The starting design is a 77-residue minibinder modelled against a DUF600 domain-containing protein from Eubacteriales. It lays a short strand along a strand of the target and rests its second helix against a nearby loop and helix. Both the structures and the binding effects described here are inferred by computation, and none has been observed experimentally.

Target sequence: MMNEAIYQNIYEELNKYLMPKWEKLVVYLEYGNASYSFSFFVKKGKEYIKCYDLLGVSEEALAQSFKKIEVFVSKERDKAKDKWSNMTMVVECDGTMHTDYDYTDLSEGTYQFKKMWKQKYLK

Starting binder sequence: SALELIERIRRDPSIGEVDPDFREPAPGANPDIDYIAVDDAYDRLQAGMESDDPAIRRRAEERARQLRELVAEAEAQ

Backbone model:
């Protein structure tokens, strides 16, 4: 379980990528045995737009944001008794935030897990 | 070697493209091992394990076992 301040810090960093009238932000962070991966999706209307497809957003800017967020997250994750392998943070436009942690072993790939994850979170 | 296996997996045309995401080595990862390439290879192998072709599935499963062993050997050094 992470400090609530970290969820606010994640949102503040990613808020600059949100377009007018966005409805939902879905943030995904995973740790394999040896690397981490980060992405997010923005819902507007009936569609989720993956972060790399956001208009005017560069891959370099995203990488810098993800590295910054990872610094906060890794410090808190290292303190945890049970280390989650992935987290999903959902932010609604009214400011409501919810975070789910998952403990599936992702050390040998995430492809199969992500197919199920998309069905759960990007509906 | 792990590098040779990773290149063989990357070149395998029977495994389609997987959805790329930002990836970096985790804090404290062994700097002598290219964990980005390792984890990308595992994702490709998982895609192969879902192939309709049993030969492709079997090859993906065997390569996953081989990759695990080679990475463990590299980490022990």
């Amino acid at each position: 379980m992470m400090n609530e301040a970290i969820y606010q810090n994640i949102y503040e960093e990613l808020n600059k990528y949100l377009m007018p009238k966005w409805e939902k932000l879905v943030v995904y962070l995973e740790y394999g045995n040896a690397s981490y991966s980060f992405s997010f999706f923005v819902k507007k209307g009936k569609e989720y737009i993956k972060c790399y497809d956001l208009l005017g957003v560069s891959e370099e800017a995203l990488a810098q944001s993800f590295k910054k967020i990872e610094v906060f997250v890794s410090k808190e994750r290292d303190k945890a008794k049970d280390k989650w392998s992935n987290m999903t943070m959902v932010v609604e436009c009214d400011g409501t935030m919810h975070t789910d942690y998952d403990y599936t072993d992702l050390s040998e790939g995430t492809y199969q897990f992500k197919k199920m994850w998309k069905q759960k979170y990007l509906k | 070697s792990a590098l040779e296996l990773i290149e063989r997996i990357r070149r395998d045309p029977s495994i389609g493209e997987v959805d790329p995401d930002f990836r970096e080595p985790a804090p404290g990862a062994n700097p002598d091992i290219d964990y980005i390439a390792v984890d990308d290879a595992y994702d490709r192998l998982q895609a192969g394990m879902e192939s309709d072709d049993p030969a492709i599935r079997r090859r993906a499963e065997e390569r996953a076992r081989q990759l695990r062993e080679l990475v463990a050997e590299a980490e022990a050094q």

Binder F22, E24 and A26 pair through their backbones with target F38, Y36 and A34, respectively, and the F22 ring lies among target Y36, A63, F66 and K67. Binder D19 and D21 form salt bridges with target lysines. On the second helix, binder D43 and Q46 hydrogen-bond to the target backbone within E108–Q112, while binder E50 pairs with target K115. Each mutant is built on and compared with the template, the best design so far, and all mutations are in the binder.

The mutant R10Q/D32G leaves predicted affinity essentially unchanged. Position 10 in the first helix and position 32 in a loop make no lasting contact with the target before or after. The starting design remains the template.

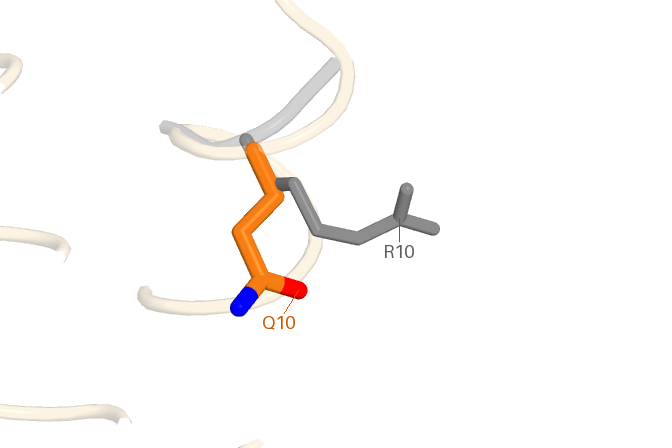
R10Q is shown with the old side chain gray and the new one orange; target residues, blue in close-ups, are too distant to appear here. These views use one predicted model apiece and draw its polar contacts as dashes; the discussion ignores those that don't recur across predictions.

With V18S/E24K/R68K, predicted affinity is lower. Loop residue 18 loses contact with target Y111, and strand residue 24 keeps its backbone pairing but gives up its salt bridge to target K67. K68 preserves the bridge to target E108. A positive charge near target K67 may contribute to the loss, although its effect is not isolated.

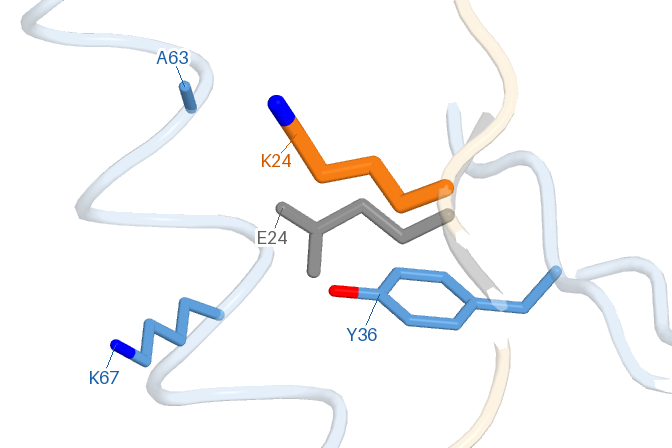
E24K is shown beside target Y36, A63 and K67.

A26T/Y35V is computed to be strongly unfavorable. In the template, loop residue A26 and helix residue Y35 both rest on target A34. The mutant has no reliably placed complex, so new contacts cannot be read; β-branched side chains may fit poorly at one or both sites.

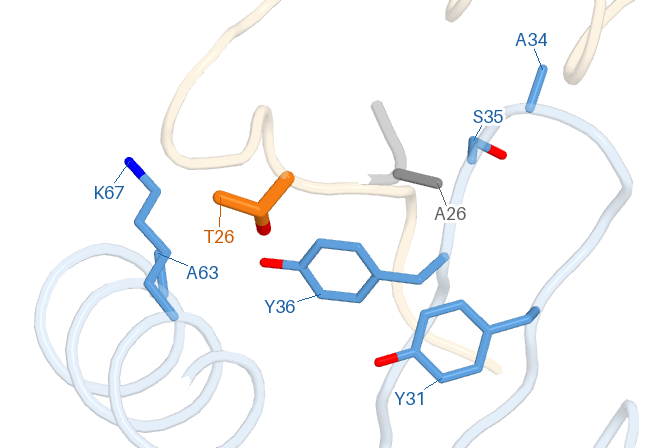
A26T is overlaid on the template's pose near target Y31, A34, S35 and Y36.

Predicted affinity is much lower for A29L/E50A. The loop leucine gains contact with target A34, but alanine at helix position 50 loses the bridge to target K115 and scarcely reaches target Y111 and Q112. Binder A26 also stops packing against target A34, so either displacement by leucine or removal of the glutamate could be responsible.

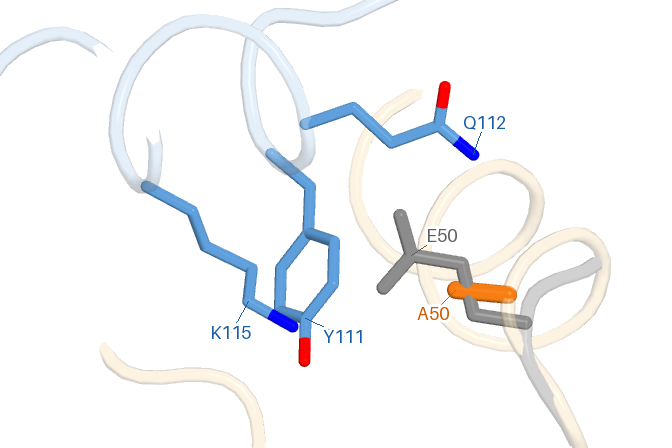
E50A is shown with target Y111, Q112 and K115.

The combination Y42N/E50P/R68E is computed to be highly unfavorable. N42 still touches target E108, but P50 loses the bridge to target K115, and E68, on the third helix, now faces target E108 with a like charge. Repulsion and distortion of the second helix by proline are both plausible causes.

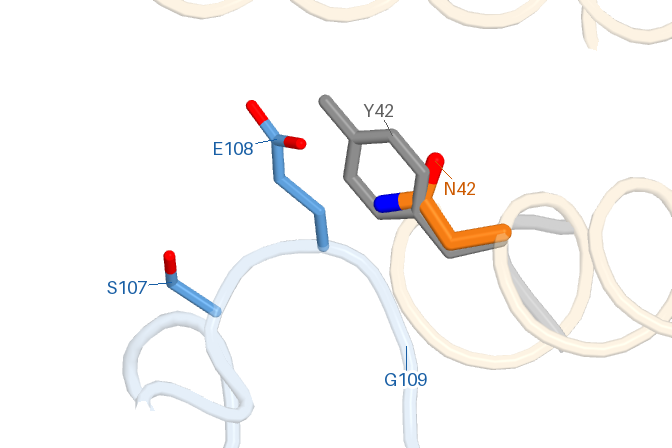
Y42N is shown next to target S107, E108 and G109.

For Y42K/E50M, predicted affinity is far lower. K42 adds a hydrogen bond to the backbone of target S107, and M50 keeps the contacts with target Y111 and Q112 but cannot form a salt bridge. Binder D43, Q46 and R68 each lose an interaction as well, suggesting a disturbance across this part of the interface.

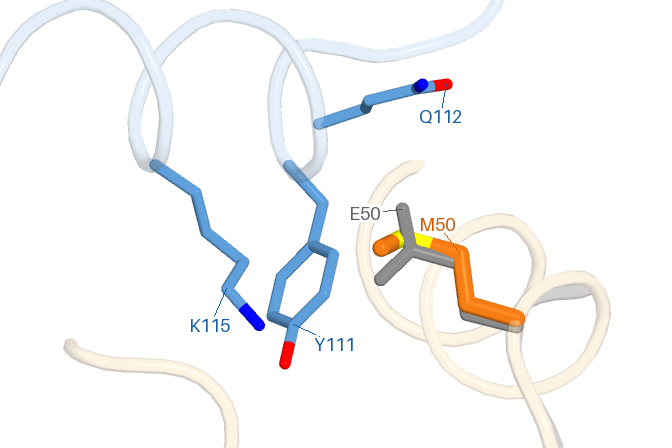
E50M is shown against target Y111, Q112 and K115.

D21V/D43Q/Q46S is computed to be about neutral. Valine removes the loop's bridges from position 21 to target K50 and K114. On the helix, Q43 hydrogen-bonds to target T110, and S46 to the backbone of target T110 and Y111. These polar replacements appear to preserve enough of the original network, but the template is kept.

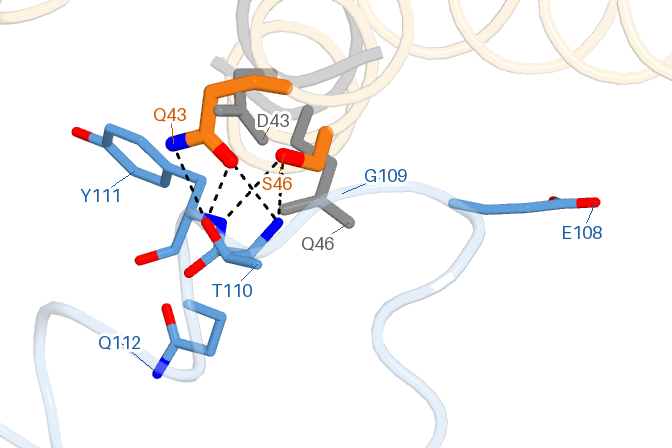
Q46S and D43Q are shown along target E108 to Q112.

The mutant D21Q/P27H/A47R has much lower predicted affinity. In the template, D21 bridges target K50 and K114, loop residue P27 touches target E70, and helix residue A47 sits against target Y111. Arginine may be too bulky for that last site, but no dependable pose is available to check this.

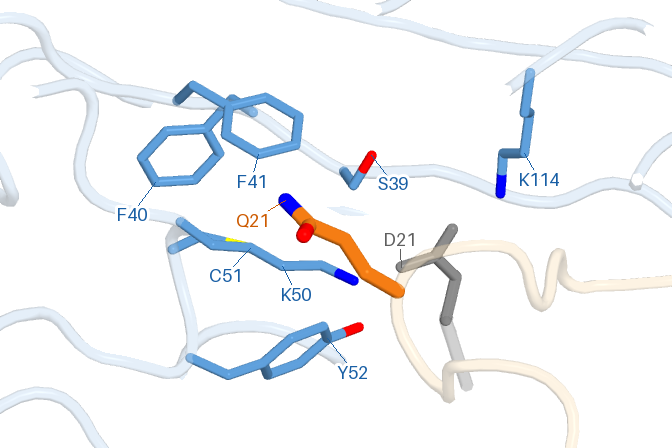
D21Q is superimposed on the template's pose near target S39, K50, Y52 and K114.

A26L/P27R makes little difference to predicted affinity and is not retained. L26 keeps the backbone bond to target A34 and extends its packing to target Y31 and Y36, whereas R27 loses the proline's contact with target E70. Binder D43 also loses its bond to target Y111. Gains and losses may cancel.

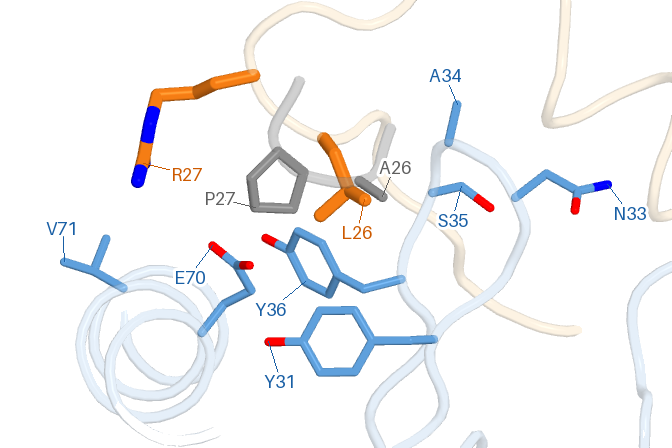
A26L and P27R are shown with target Y31, A34, Y36 and E70.

Predicted affinity is lower with V18A/D19E/Q46R. A18 no longer reaches target Y111, and E19 bridges target K118 but not K50. R46 retains only part of the glutamine's hydrogen bonding to the target backbone. A long cationic side chain may suit the start of this target helix poorly, though the loop mutations could share the cost.

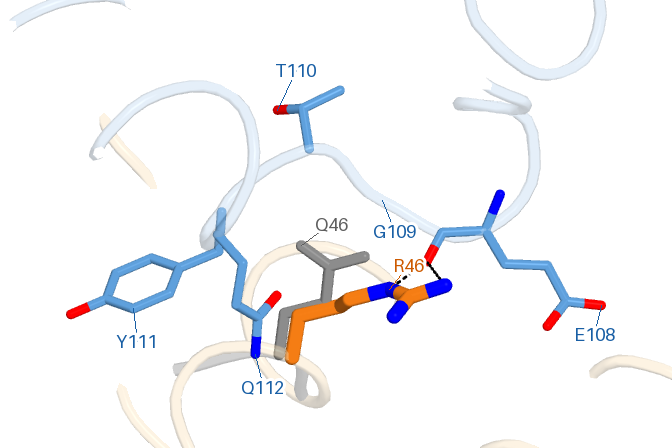
Q46R is shown beside target E108 to Q112.

P25L/M49V is computed to be very unfavorable, and its binding pose is uncertain. In the template, strand residue P25 only grazes target A34 to Y36, and helix residue M49 only grazes target Q112. These contacts do not explain the result; either residue may instead support the binder's own shape.

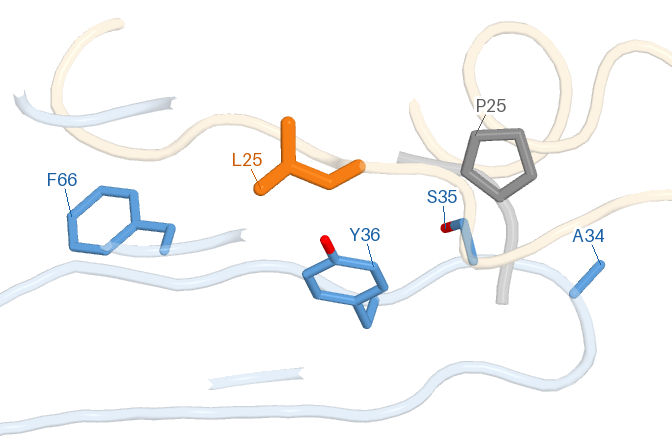
P25L is laid onto the template's pose by target A34, S35, Y36 and F66.

With V18E/F22M/D43A, predicted affinity is much lower. E18 still contacts target Y111, but M22 rests on target Y52 and leaves the site formed by target Y36, A63, F66 and K67. A43 loses the aspartate's hydrogen bonds to the backbone of target T110 and Y111. Both main contact patches are probably weakened, in unknown proportion.

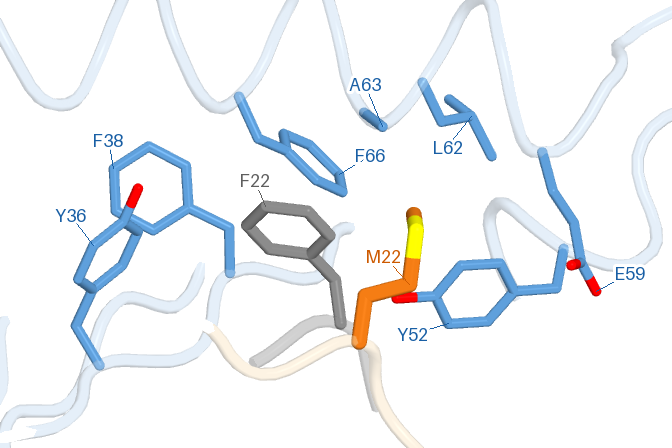
F22M is shown among target Y36, F38, Y52, A63 and F66.

D21Y/E24W leaves predicted affinity about level with the template, which is kept. Y21 trades its lysine bridges for a hydrogen bond to target E30 and packing against target E30 and S37. W24 keeps the backbone pairing with target Y36 and touches target A63 in place of K67. New aromatic contacts may offset the lost charge pairs.

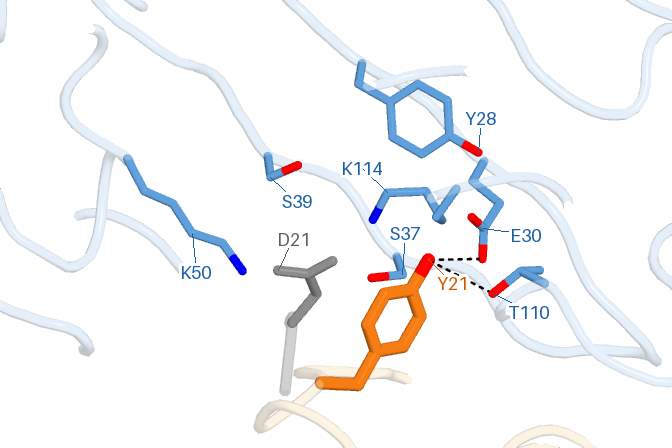
D21Y is shown near target E30, S37, K50 and K114.

The pair R23K/Y35L is computed to be strongly unfavorable. In the template, strand residue R23 lies against target S35, and binder Y35 against target A34. The mutations preserve charge and hydrophobic character, respectively, yet the mutant cannot be placed with confidence. Side-chain shape may therefore matter at one or both positions.

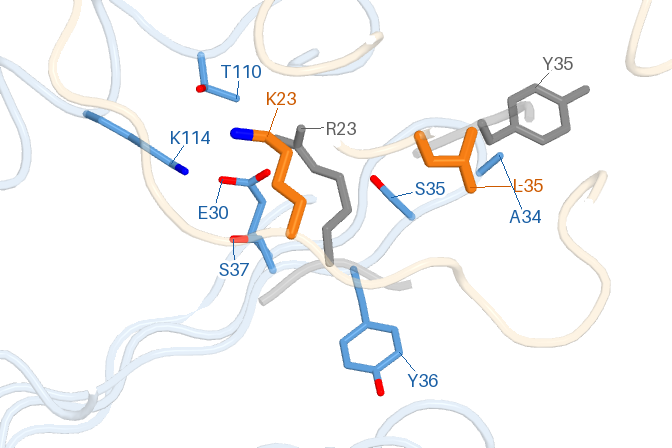
R23K and Y35L are shown with target E30, A34, S35 and S37.

P13T/Q46E/A55E gives lower predicted affinity. Loop position 13 and third-helix position 55 have no persistent target contact in either form. E46 keeps the glutamine's packing, but its backbone partners shift from target E108 and G109 toward T110, and binder D43 loses its bond to target Y111. Glutamate's inability to donate side-chain hydrogen bonds may matter, although indirect effects of the other mutations remain possible.

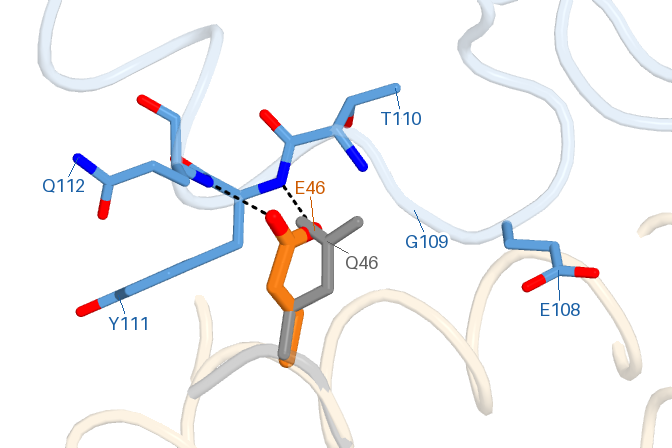
Q46E is shown against target E108 to Q112.

Predicted affinity is far lower for P25Y/Y42R. The template's light contact from P25 to the target strand and its packing of Y42 against target E108 give way to a complex with no trustworthy pose. As with P25L, losing proline's backbone constraint is a possible cause, but every mutant that replaces Y42 also fares poorly.

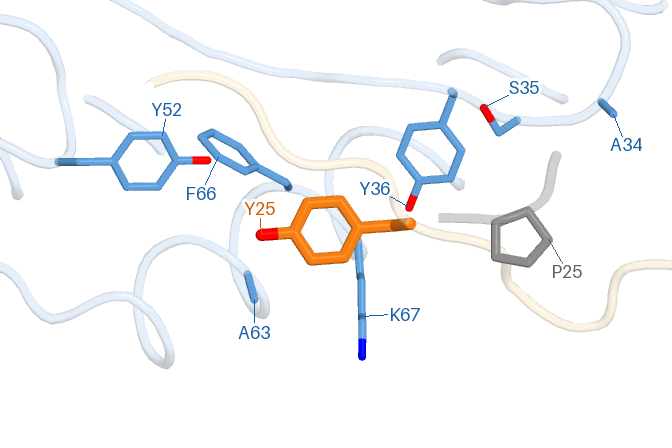
P25Y is overlaid on the template's pose near target A34, S35, Y36 and F66.

D19E/A26L is computed to be favorable and becomes the template. The longer E19 keeps the bridges to target K50 and K118 and adds packing against that K50. L26 again reaches target Y31 and Y36, while binder R23 gains contacts with target S35 and S37. Unlike A26L/P27R, this mutant retains P27, and unlike the earlier D19E mutant, it retains V18 and Q46. Added packing with existing contacts intact may explain the gain, but neither mutation is tested alone.

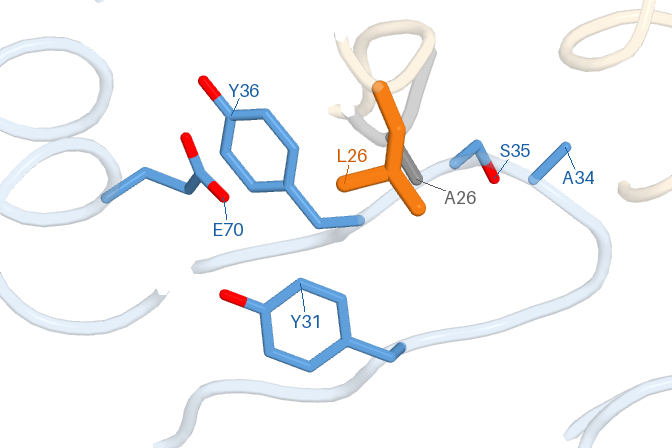
A26L is shown with target Y31, A34, S35, Y36 and E70.

When P20H/D21E/D39M is added to this template, predicted affinity is higher, and all three mutations are carried forward. Loop position 20 still only brushes target K50, and E21 preserves the bridges to target K50 and K114. On the second helix, M39 exchanges a hydrogen bond to target S35 for packing against target G32, N33, S107 and G109. Binder D43 gains a hydrogen bond to target T110, while binder F22 loses its backbone pairing with target F38. Methionine's reach across two target segments is a plausible source of the gain, though it is not isolated.

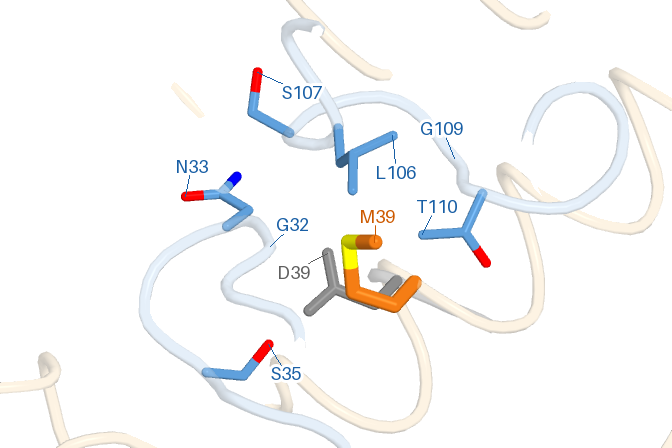
D39M is shown between target G32, N33, S107 and G109.

The best design overall carries D19E, P20H, D21E, A26L and D39M. Its predicted affinity is much higher than that of the starting design, and its interface is modelled with confidence.

Final binder sequence: SALELIERIRRDPSIGEVEHEFREPLPGANPDIDYIAVMDAYDRLQAGMESDDPAIRRRAEERARQLRELVAEAEAQ

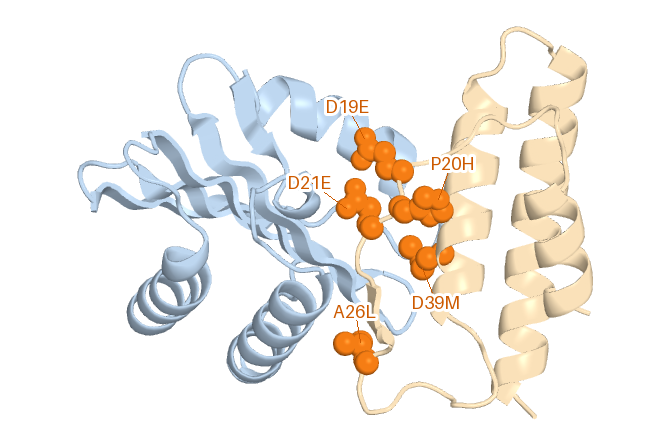
The whole final complex is shown with the target pale blue, the binder pale orange and the side chains that differ from the start as orange spheres.

Against this target, the predictions favor a binder that holds two neighboring patches, although combined mutations make single-position preferences tentative. Along the target strand, they favor backbone pairing from binder positions 24 and 26, an aromatic F22 against target Y36, A63, F66 and K67, and leucine at 26 reaching target Y31. Glutamates at binder positions 19 and 21 suit target K50, K114 and K118, though uncharged residues at 21 and 24 are tolerated in some combinations. On the second helix, the predictions favor a flexible nonpolar residue at 39, polar side chains at 43 and 46 that bond to the target backbone, a small residue at 47, and glutamate at 50 facing target K115. Binder Y42 and a positive residue at 68 complement target E108.

The combinations computed to be unfavorable suggest avoiding charge reversal at binder positions 24 and 68, arginine or glutamate at 46, threonine at 26, and replacement of binder V18, F22, R23, P25, Y35, Y42 or E50.